The target is a STAS domain-containing protein from Streptomycetaceae, and the sequence used here may be just one domain of it. The binding site spans a strand near the N-terminus, a helix rich in charged residues, and the adjoining loops.

Target sequence: MTPDPYPPPELTLTVQAADARTLRLAIHGYLDYDTSSEFTPAVDEVLDAHAERHGPVLRHLHLDWTDLTAFDSSGLSALLALRRHTHPAGITLHLHHQPTYFSRLVEVTGVMGHLTQHAHGTGSPEAALP

The binder is an antibody Fv, made of heavy-chain and light-chain variable domains.

Starting design: VH: QVQLVQSGAEVKKPGASVKVSCKASGYTFTDSEIHWVRQAPGQGLEWMGYIYAGDGYTNYHQNFKDRVTMTRDTSISTAYMELSRLRSDDTAVYYCARGETLFEPYSGFDPWGQGTTVTVSS VL: DIVMSQSPSSLSASVGDRVTITCKSSQSLLLKYLKKNYLAWYQQKPGKSPKLLIYWADKLESGVPDRFSGSGSGTDFTLTISSLQPEDFATYYCQQDRRPITFGQGTKLEIK

Computed backbone of the complex, before any changes:
């Protein structure tokens, strides 16, 4: 009999602040091989709830990584997948308080600029054009 | 003390409009939603919609969408609900209530206004 | 719309009794990744506005007596009054805040 002394990896979110244009989420726990398939459903759950209350007018999604425990290349792929779907919706990602191991992976792959690239608004047909 | 104070009772004829006010005090008005809920005599609670006081964004229940207008005046911390083309089954007590604040989403409605009785009769 | 079904529709109980009221939703109210159930409980006395008792299914609102408690998750929720007091005569409503907001039909609590 060998009880497992380690809790299973999990990914949870908290809403730190919200208004119609801006949503700040804290990411808790693991964003890695074990949990990366849960990341997009988790953020989508919150984005859907926000849109139900405010309409589809969100422009800024702030991700606070203070309580992140683990992050790897699978987690980065999940974050890139999130970006692929938020950017066309006119939602700019902002990353805050990344731990060193997160920052290092994002820096060596060169994707920070891509992840946080300003997204033009798509909630109106009159959205800014070149 | 956090408080919502509503305008007084109204008697209206079918086809008219009514505008109910809801004055907020004791908190930062622009950080929260104001919801409108009505209660017909002897009936339960019916949600009508909300306005976010910060930017004036509104979300109306489908049953009221074409007759209700919710507005606010941030200079006097006051929300308004206007219901047009009144009919006898709009007779109810109309409440405003503070909903989601910036830092406590989905935390229920607290406080509620005292209610405004609207009677629609010919 | 999410249908909220309360039971019982009414009940009578004596001072000091433990009372439970249930609320069932037609869809889950749990936001899994936020670990929150978007369910609130209200008390309404005749001629008065509703008063928030419980939010997020189990969080007691400030100033509400601790004889009130909420429990449940997903679709099944319970409001409990551990020792009924004379001032607890009222109608109780559950409310979901997923979308669009809907209320249960109410439970009238009469004190014997």

Numbering runs sequentially along each chain and follows no antibody scheme. Each step makes replacements in the current lead, the best design so far, and is judged against it. The structures and binding effects described here, however plausible, are computed predictions and have not been measured.

## Step 1: light-chain Y33N

Light-chain Y33, in CDR-L1, lies against target L13, E38, P41, A42 and E45. Its side chain hydrogen-bonds to E38, and its backbone to E45 and the L13 backbone. Next to the starting design, the Y33N variant is predicted to bind worse. No reliable pose emerges, but asparagine is probably too small to cover the same surface.

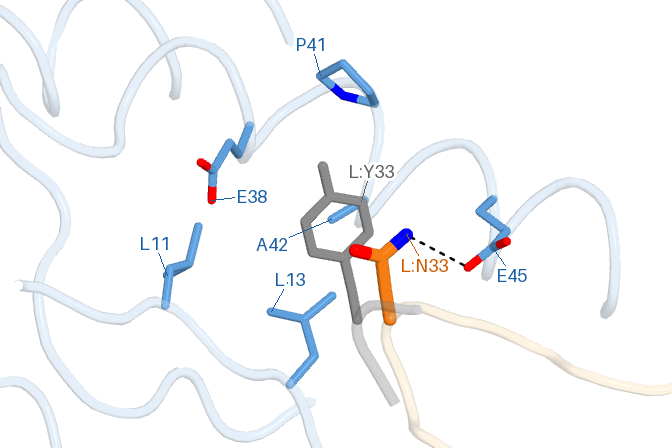
Light-chain Y33N, with the old side chain in gray, the new one in orange, and target residues including L13, E38 and E45 in blue. Here and below, any dashes link polar atoms that lie close in one sampled model; the description keeps to bonds found in a majority of the models.

## Step 2: light-chain K32S

Light-chain K32, also in CDR-L1, hydrogen-bonds through its backbone to target E45. In the prediction, K32S seems to hurt binding. The new contacts are uncertain. Serine could make the same backbone bond, so the loss may reflect the removal of a positive charge near an acidic helix.

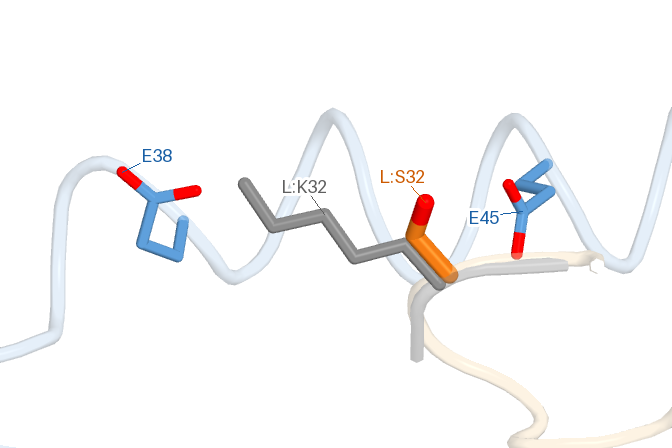
Light-chain K32S with target E38 and E45.

## Step 3: light-chain Y33R

Arginine now replaces the tyrosine that bridges target L13 and the helix. The predicted outcome for Y33R is a large loss. The model gives no dependable pose, but a positive charge, even near target E38 and E45, appears to be a poor substitute for the aromatic ring.

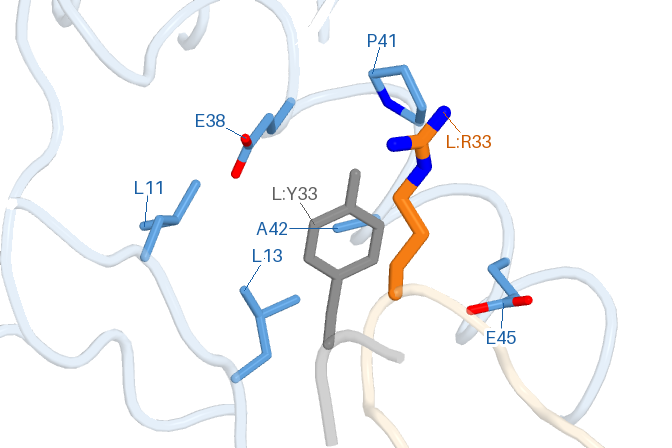
Light-chain Y33R beside target L13, E38, P41, A42 and E45.

## Step 4: light-chain K32P/Y33H

This pair replaces both residues whose backbones bond to target E45, including the ring that rests on P41 and A42. The computed effect of K32P/Y33H is to reduce binding. Its geometry is unresolved, and this step cannot separate the two replacements. Proline lacks a backbone NH and histidine has less reach than tyrosine, so either could contribute.

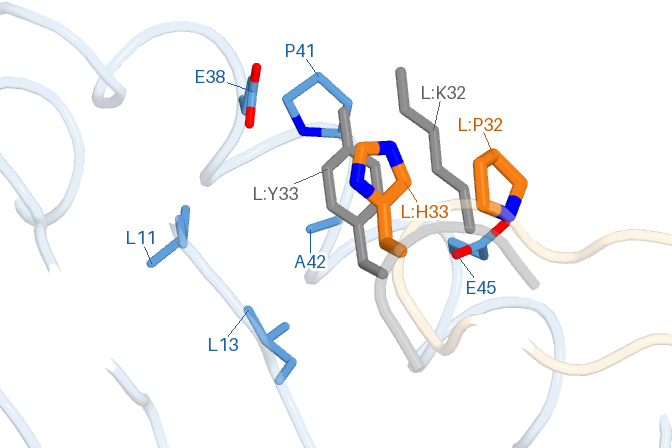
Light-chain K32P/Y33H with target L13, E38, P41, A42 and E45.

## Step 5: light-chain P100R

Light-chain P100 sits in CDR-L3 and has no lasting contact with the target. With P100R, the modelled grip tightens greatly, and this variant becomes the current lead.

The arginine only grazes target E52. Elsewhere, heavy-chain Y50 gains a hydrogen bond to target H54 and heavy-chain N59 gains one to the target R53 backbone, while heavy-chain Y57 leaves target G55. So little direct contact hardly explains the gain. Attraction to the acidic helix, or a loop that settles differently without proline, may be responsible.

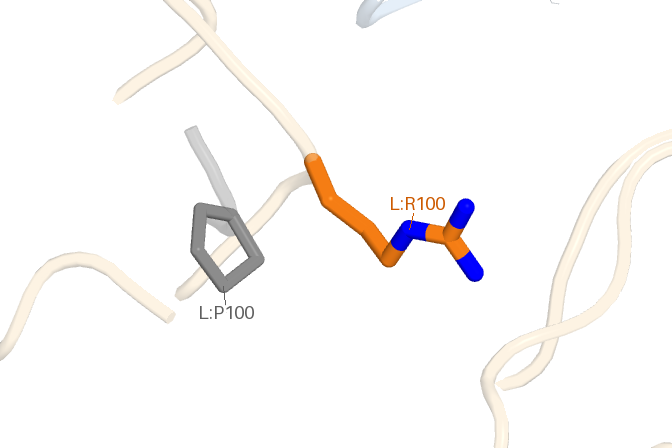
Light-chain P100R, with no target residue near enough to be drawn.

## Step 6: light-chain L31R

Light-chain L31, in CDR-L1, rests against target E45. Compared with the current lead, the L31R variant is expected to bind far worse. No trustworthy pose is available, but the leucine probably fits snugly against the helix, where a long, charged side chain is hard to accommodate. A nearby glutamate does not guarantee a useful salt bridge.

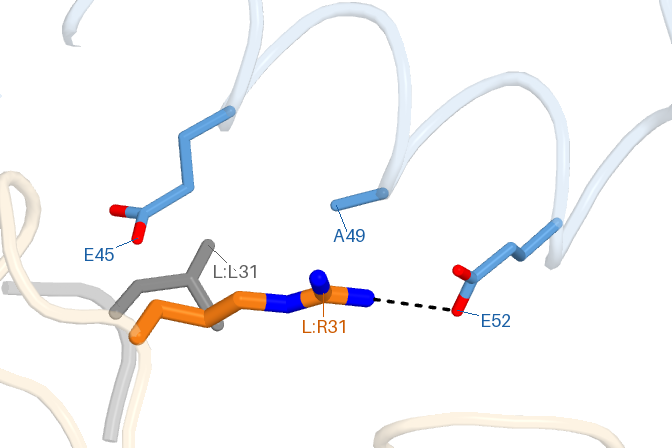
Light-chain L31R with target E45, A49 and E52.

## Step 7: light-chain L34I/K35R

In CDR-L1, light-chain L34 contacts target L13, T14, V15 and V46, while light-chain K35 forms a salt bridge with target E10 and touches T12. L34I/K35R seems to help predicted binding, and both replacements join P100R in the current lead.

The new residues keep the same partners, and light-chain Y33 loses its packing against target L13, so the contacts offer no clear explanation. Isoleucine may fit the strand more closely, or arginine may engage E10 more favorably. Neither can be credited alone.

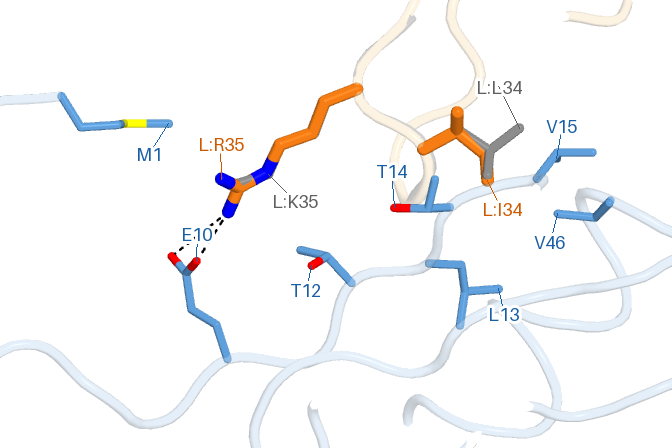
Light-chain L34I/K35R with target residues including E10, T12, L13, V15 and V46.

## Step 8: heavy-chain L102F/light-chain Y33M

Heavy-chain L102, in CDR-H3, shares a backbone hydrogen bond with target A18. The light-chain Y33 ring lies on target E38, P41 and A42 and hydrogen-bonds to E38. Against the current lead, the computed outcome for L102F/Y33M is a loss.

Phenylalanine keeps the backbone bond and contacts target A17, A18, D19 and T22. Methionine touches target L11, L13 and A42 and keeps the L13 backbone bond, but gives up E38, P41 and E45. Weaker contact with the helix is a likely cause, although the separate effect of L102F is unknown.

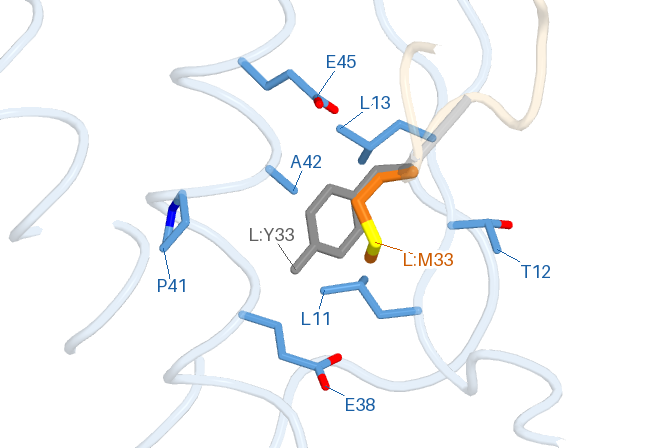
Light-chain Y33M with target residues including L11, L13, E38 and A42.

## Step 9: heavy-chain Y106F/light-chain Y33V

Heavy-chain Y106, in CDR-H3, leans on target R53, and light-chain Y33 links the target's strand and helix. Y106F/Y33V is predicted to reduce binding sharply.

Phenylalanine retains R53 and adds target V15. Valine touches target L13, A42 and E45 but makes none of the tyrosine's hydrogen bonds. Light-chain D97 gains a backbone bond to target R53, yet heavy-chain E33 loses its salt bridge there, light-chain K32 loses target E45, and light-chain I34 loses target T14. The branched valine may unsettle CDR-L1, though a cost from Y106F cannot be excluded.

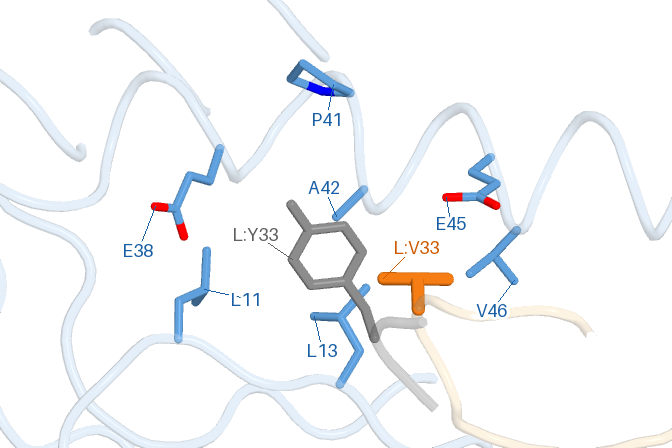
Light-chain Y33V with target residues including L13, A42 and E45.

## Step 10: light-chain D97E

Light-chain D97, in CDR-L3, sits against target R53 and forms a salt bridge with it. The predicted grip of the D97E variant neither tightens nor loosens appreciably, so the current lead keeps aspartate. Glutamate preserves the salt bridge without the packing, which suggests that charge matters more here than length.

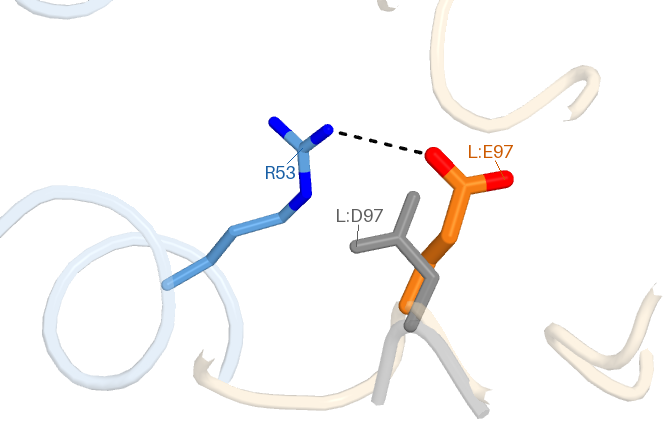
Light-chain D97E with target R53.

## Step 11: light-chain L31N

In the current lead, light-chain L31 touches target E45 and A49. The L31N variant is predicted to bind far worse, and it cannot be placed with confidence. Asparagine is close to leucine in size, so this result and L31R together point to a need for nonpolar surface.

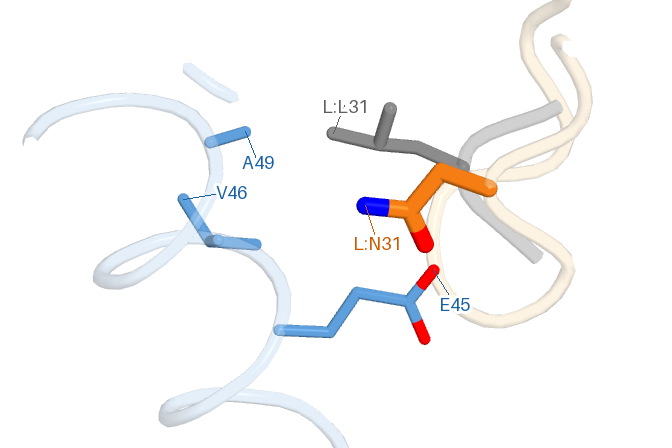
Light-chain L31N with target E45, V46 and A49.

## Step 12: light-chain K32P

This time proline is the only replacement, at the lysine whose backbone bonds to target E45. In the model, K32P seems to hurt binding. Proline contacts target Y6 and E45 but cannot donate the hydrogen bond, and light-chain Y33 slips off target P41. Because serine also fares worse, the missing charge may matter alongside the missing NH.

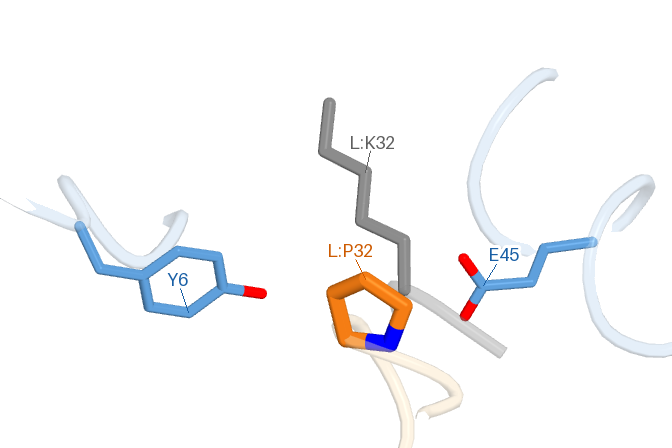
Light-chain K32P with target Y6 and E45.

## Step 13: light-chain Y33N

The replacement from step 1 returns in the current lead, where the tyrosine still covers target E38, P41 and A42. The predicted outcome for Y33N in this setting is a large loss.

Asparagine keeps the backbone bonds to target L13 and E45, touches A42 and adds a side-chain bond to E45. Contact with E38 and P41 disappears, and light-chain R35 leaves target T12. The added hydrogen bond apparently cannot make up for the ring and its hydroxyl.

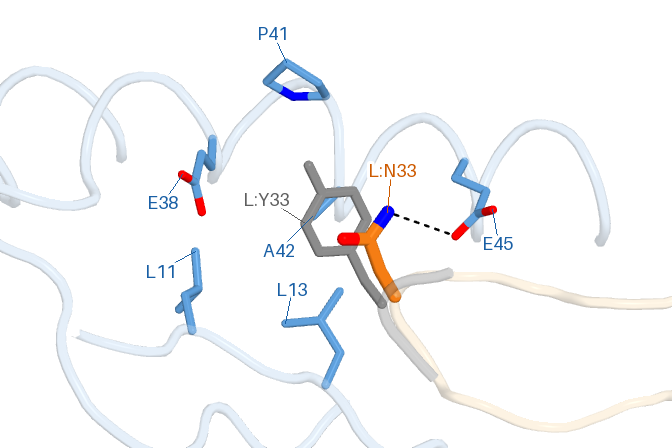
Light-chain Y33N with target L13, E38, P41, A42 and E45.

## Step 14: heavy-chain E100S

Heavy-chain E100, in CDR-H3, forms a salt bridge with target R53 in the starting design but has no stable contact in the current lead. The computed effect of E100S is to improve binding, and the replacement is carried forward.

Serine only brushes R53. However, heavy-chain Y106 gains contact with target A18 and a hydrogen bond to H54, and heavy-chain N59 bonds to the H54 backbone. Removing an unpaired charge may lower the cost of shedding water and let these neighbors settle closer.

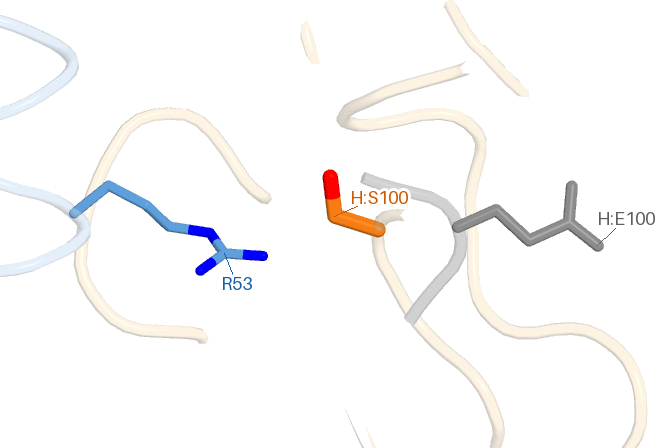
Heavy-chain E100S with target R53.

## Step 15: heavy-chain Y57E

Heavy-chain Y57, in CDR-H2, lies against target A20 and V57 and hydrogen-bonds to the H54 backbone. The modelled grip of the Y57E variant loosens greatly, so tyrosine stays.

Glutamate makes only glancing contact with target R21 and V57. Heavy-chain Y50 and S100 gain hydrogen bonds to target R53, the former through the target backbone, but heavy-chain N59 and Y106 lose the contacts acquired in step 14. The ring probably supports this edge of the interface by covering nonpolar surface that suits a carboxylate poorly.

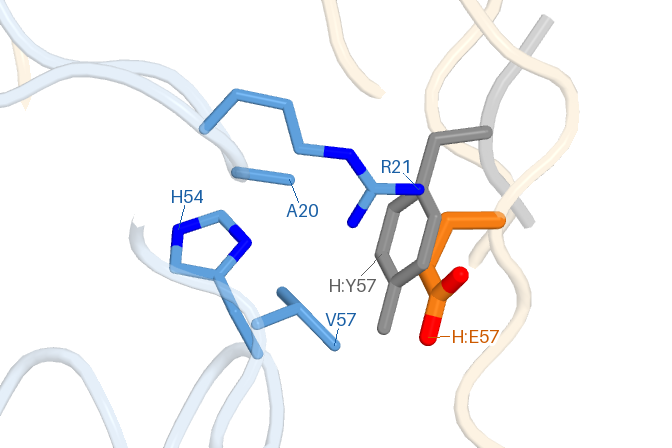
Heavy-chain Y57E with target A20, R21, H54 and V57.

## What the predictions favor

The best design in the series carries light-chain L34I/K35R/P100R and heavy-chain E100S. It is predicted to bind far better than the starting design, with a confidently modelled interface.

Final design: VH: QVQLVQSGAEVKKPGASVKVSCKASGYTFTDSEIHWVRQAPGQGLEWMGYIYAGDGYTNYHQNFKDRVTMTRDTSISTAYMELSRLRSDDTAVYYCARGSTLFEPYSGFDPWGQGTTVTVSS VL: DIVMSQSPSSLSASVGDRVTITCKSSQSLLLKYIRKNYLAWYQQKPGKSPKLLIYWADKLESGVPDRFSGSGSGTDFTLTISSLQPEDFATYYCQQDRRRITFGQGTKLEIK

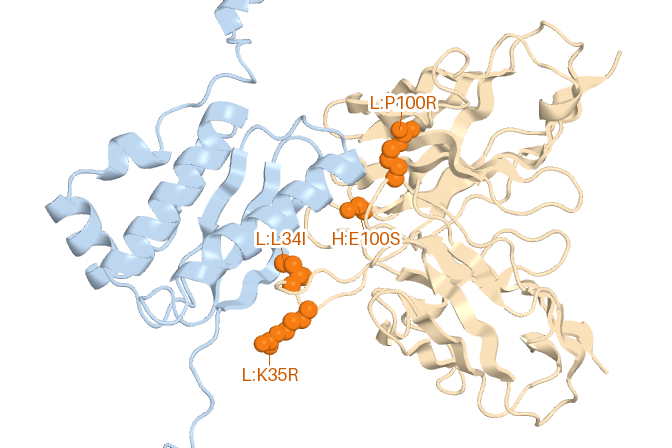
The final complex, with the target in pale blue, the binder in pale orange, and side chains that differ from the start as orange spheres.

Across the target's strand and helix, the predictions favor a CDR-L1 with nonpolar leucine at light-chain 31, lysine at 32, and tyrosine at 33 reaching target E38 and P41. Light-chain I34 and R35 are favored as a pair, supplying a hydrophobic side chain for target L13, V15 and V46 and a positive charge for E10.

Near target E52 and R53, they favor arginine at light-chain 100 and accept either acidic residue at light-chain 97, while small, neutral serine is preferred to glutamate at heavy-chain 100. Tyrosine at heavy-chain 57 suits target A20, H54 and V57. Heavy-chain L102 and Y106 also line the interface, though neither is varied alone.

The predictions argue against replacing light-chain Y33, putting serine or proline at light-chain 32, making light-chain 31 polar or charged, and trading the heavy-chain Y57 ring for an acid. Even on this highly charged site, they favor keeping well-placed aromatic and nonpolar side chains.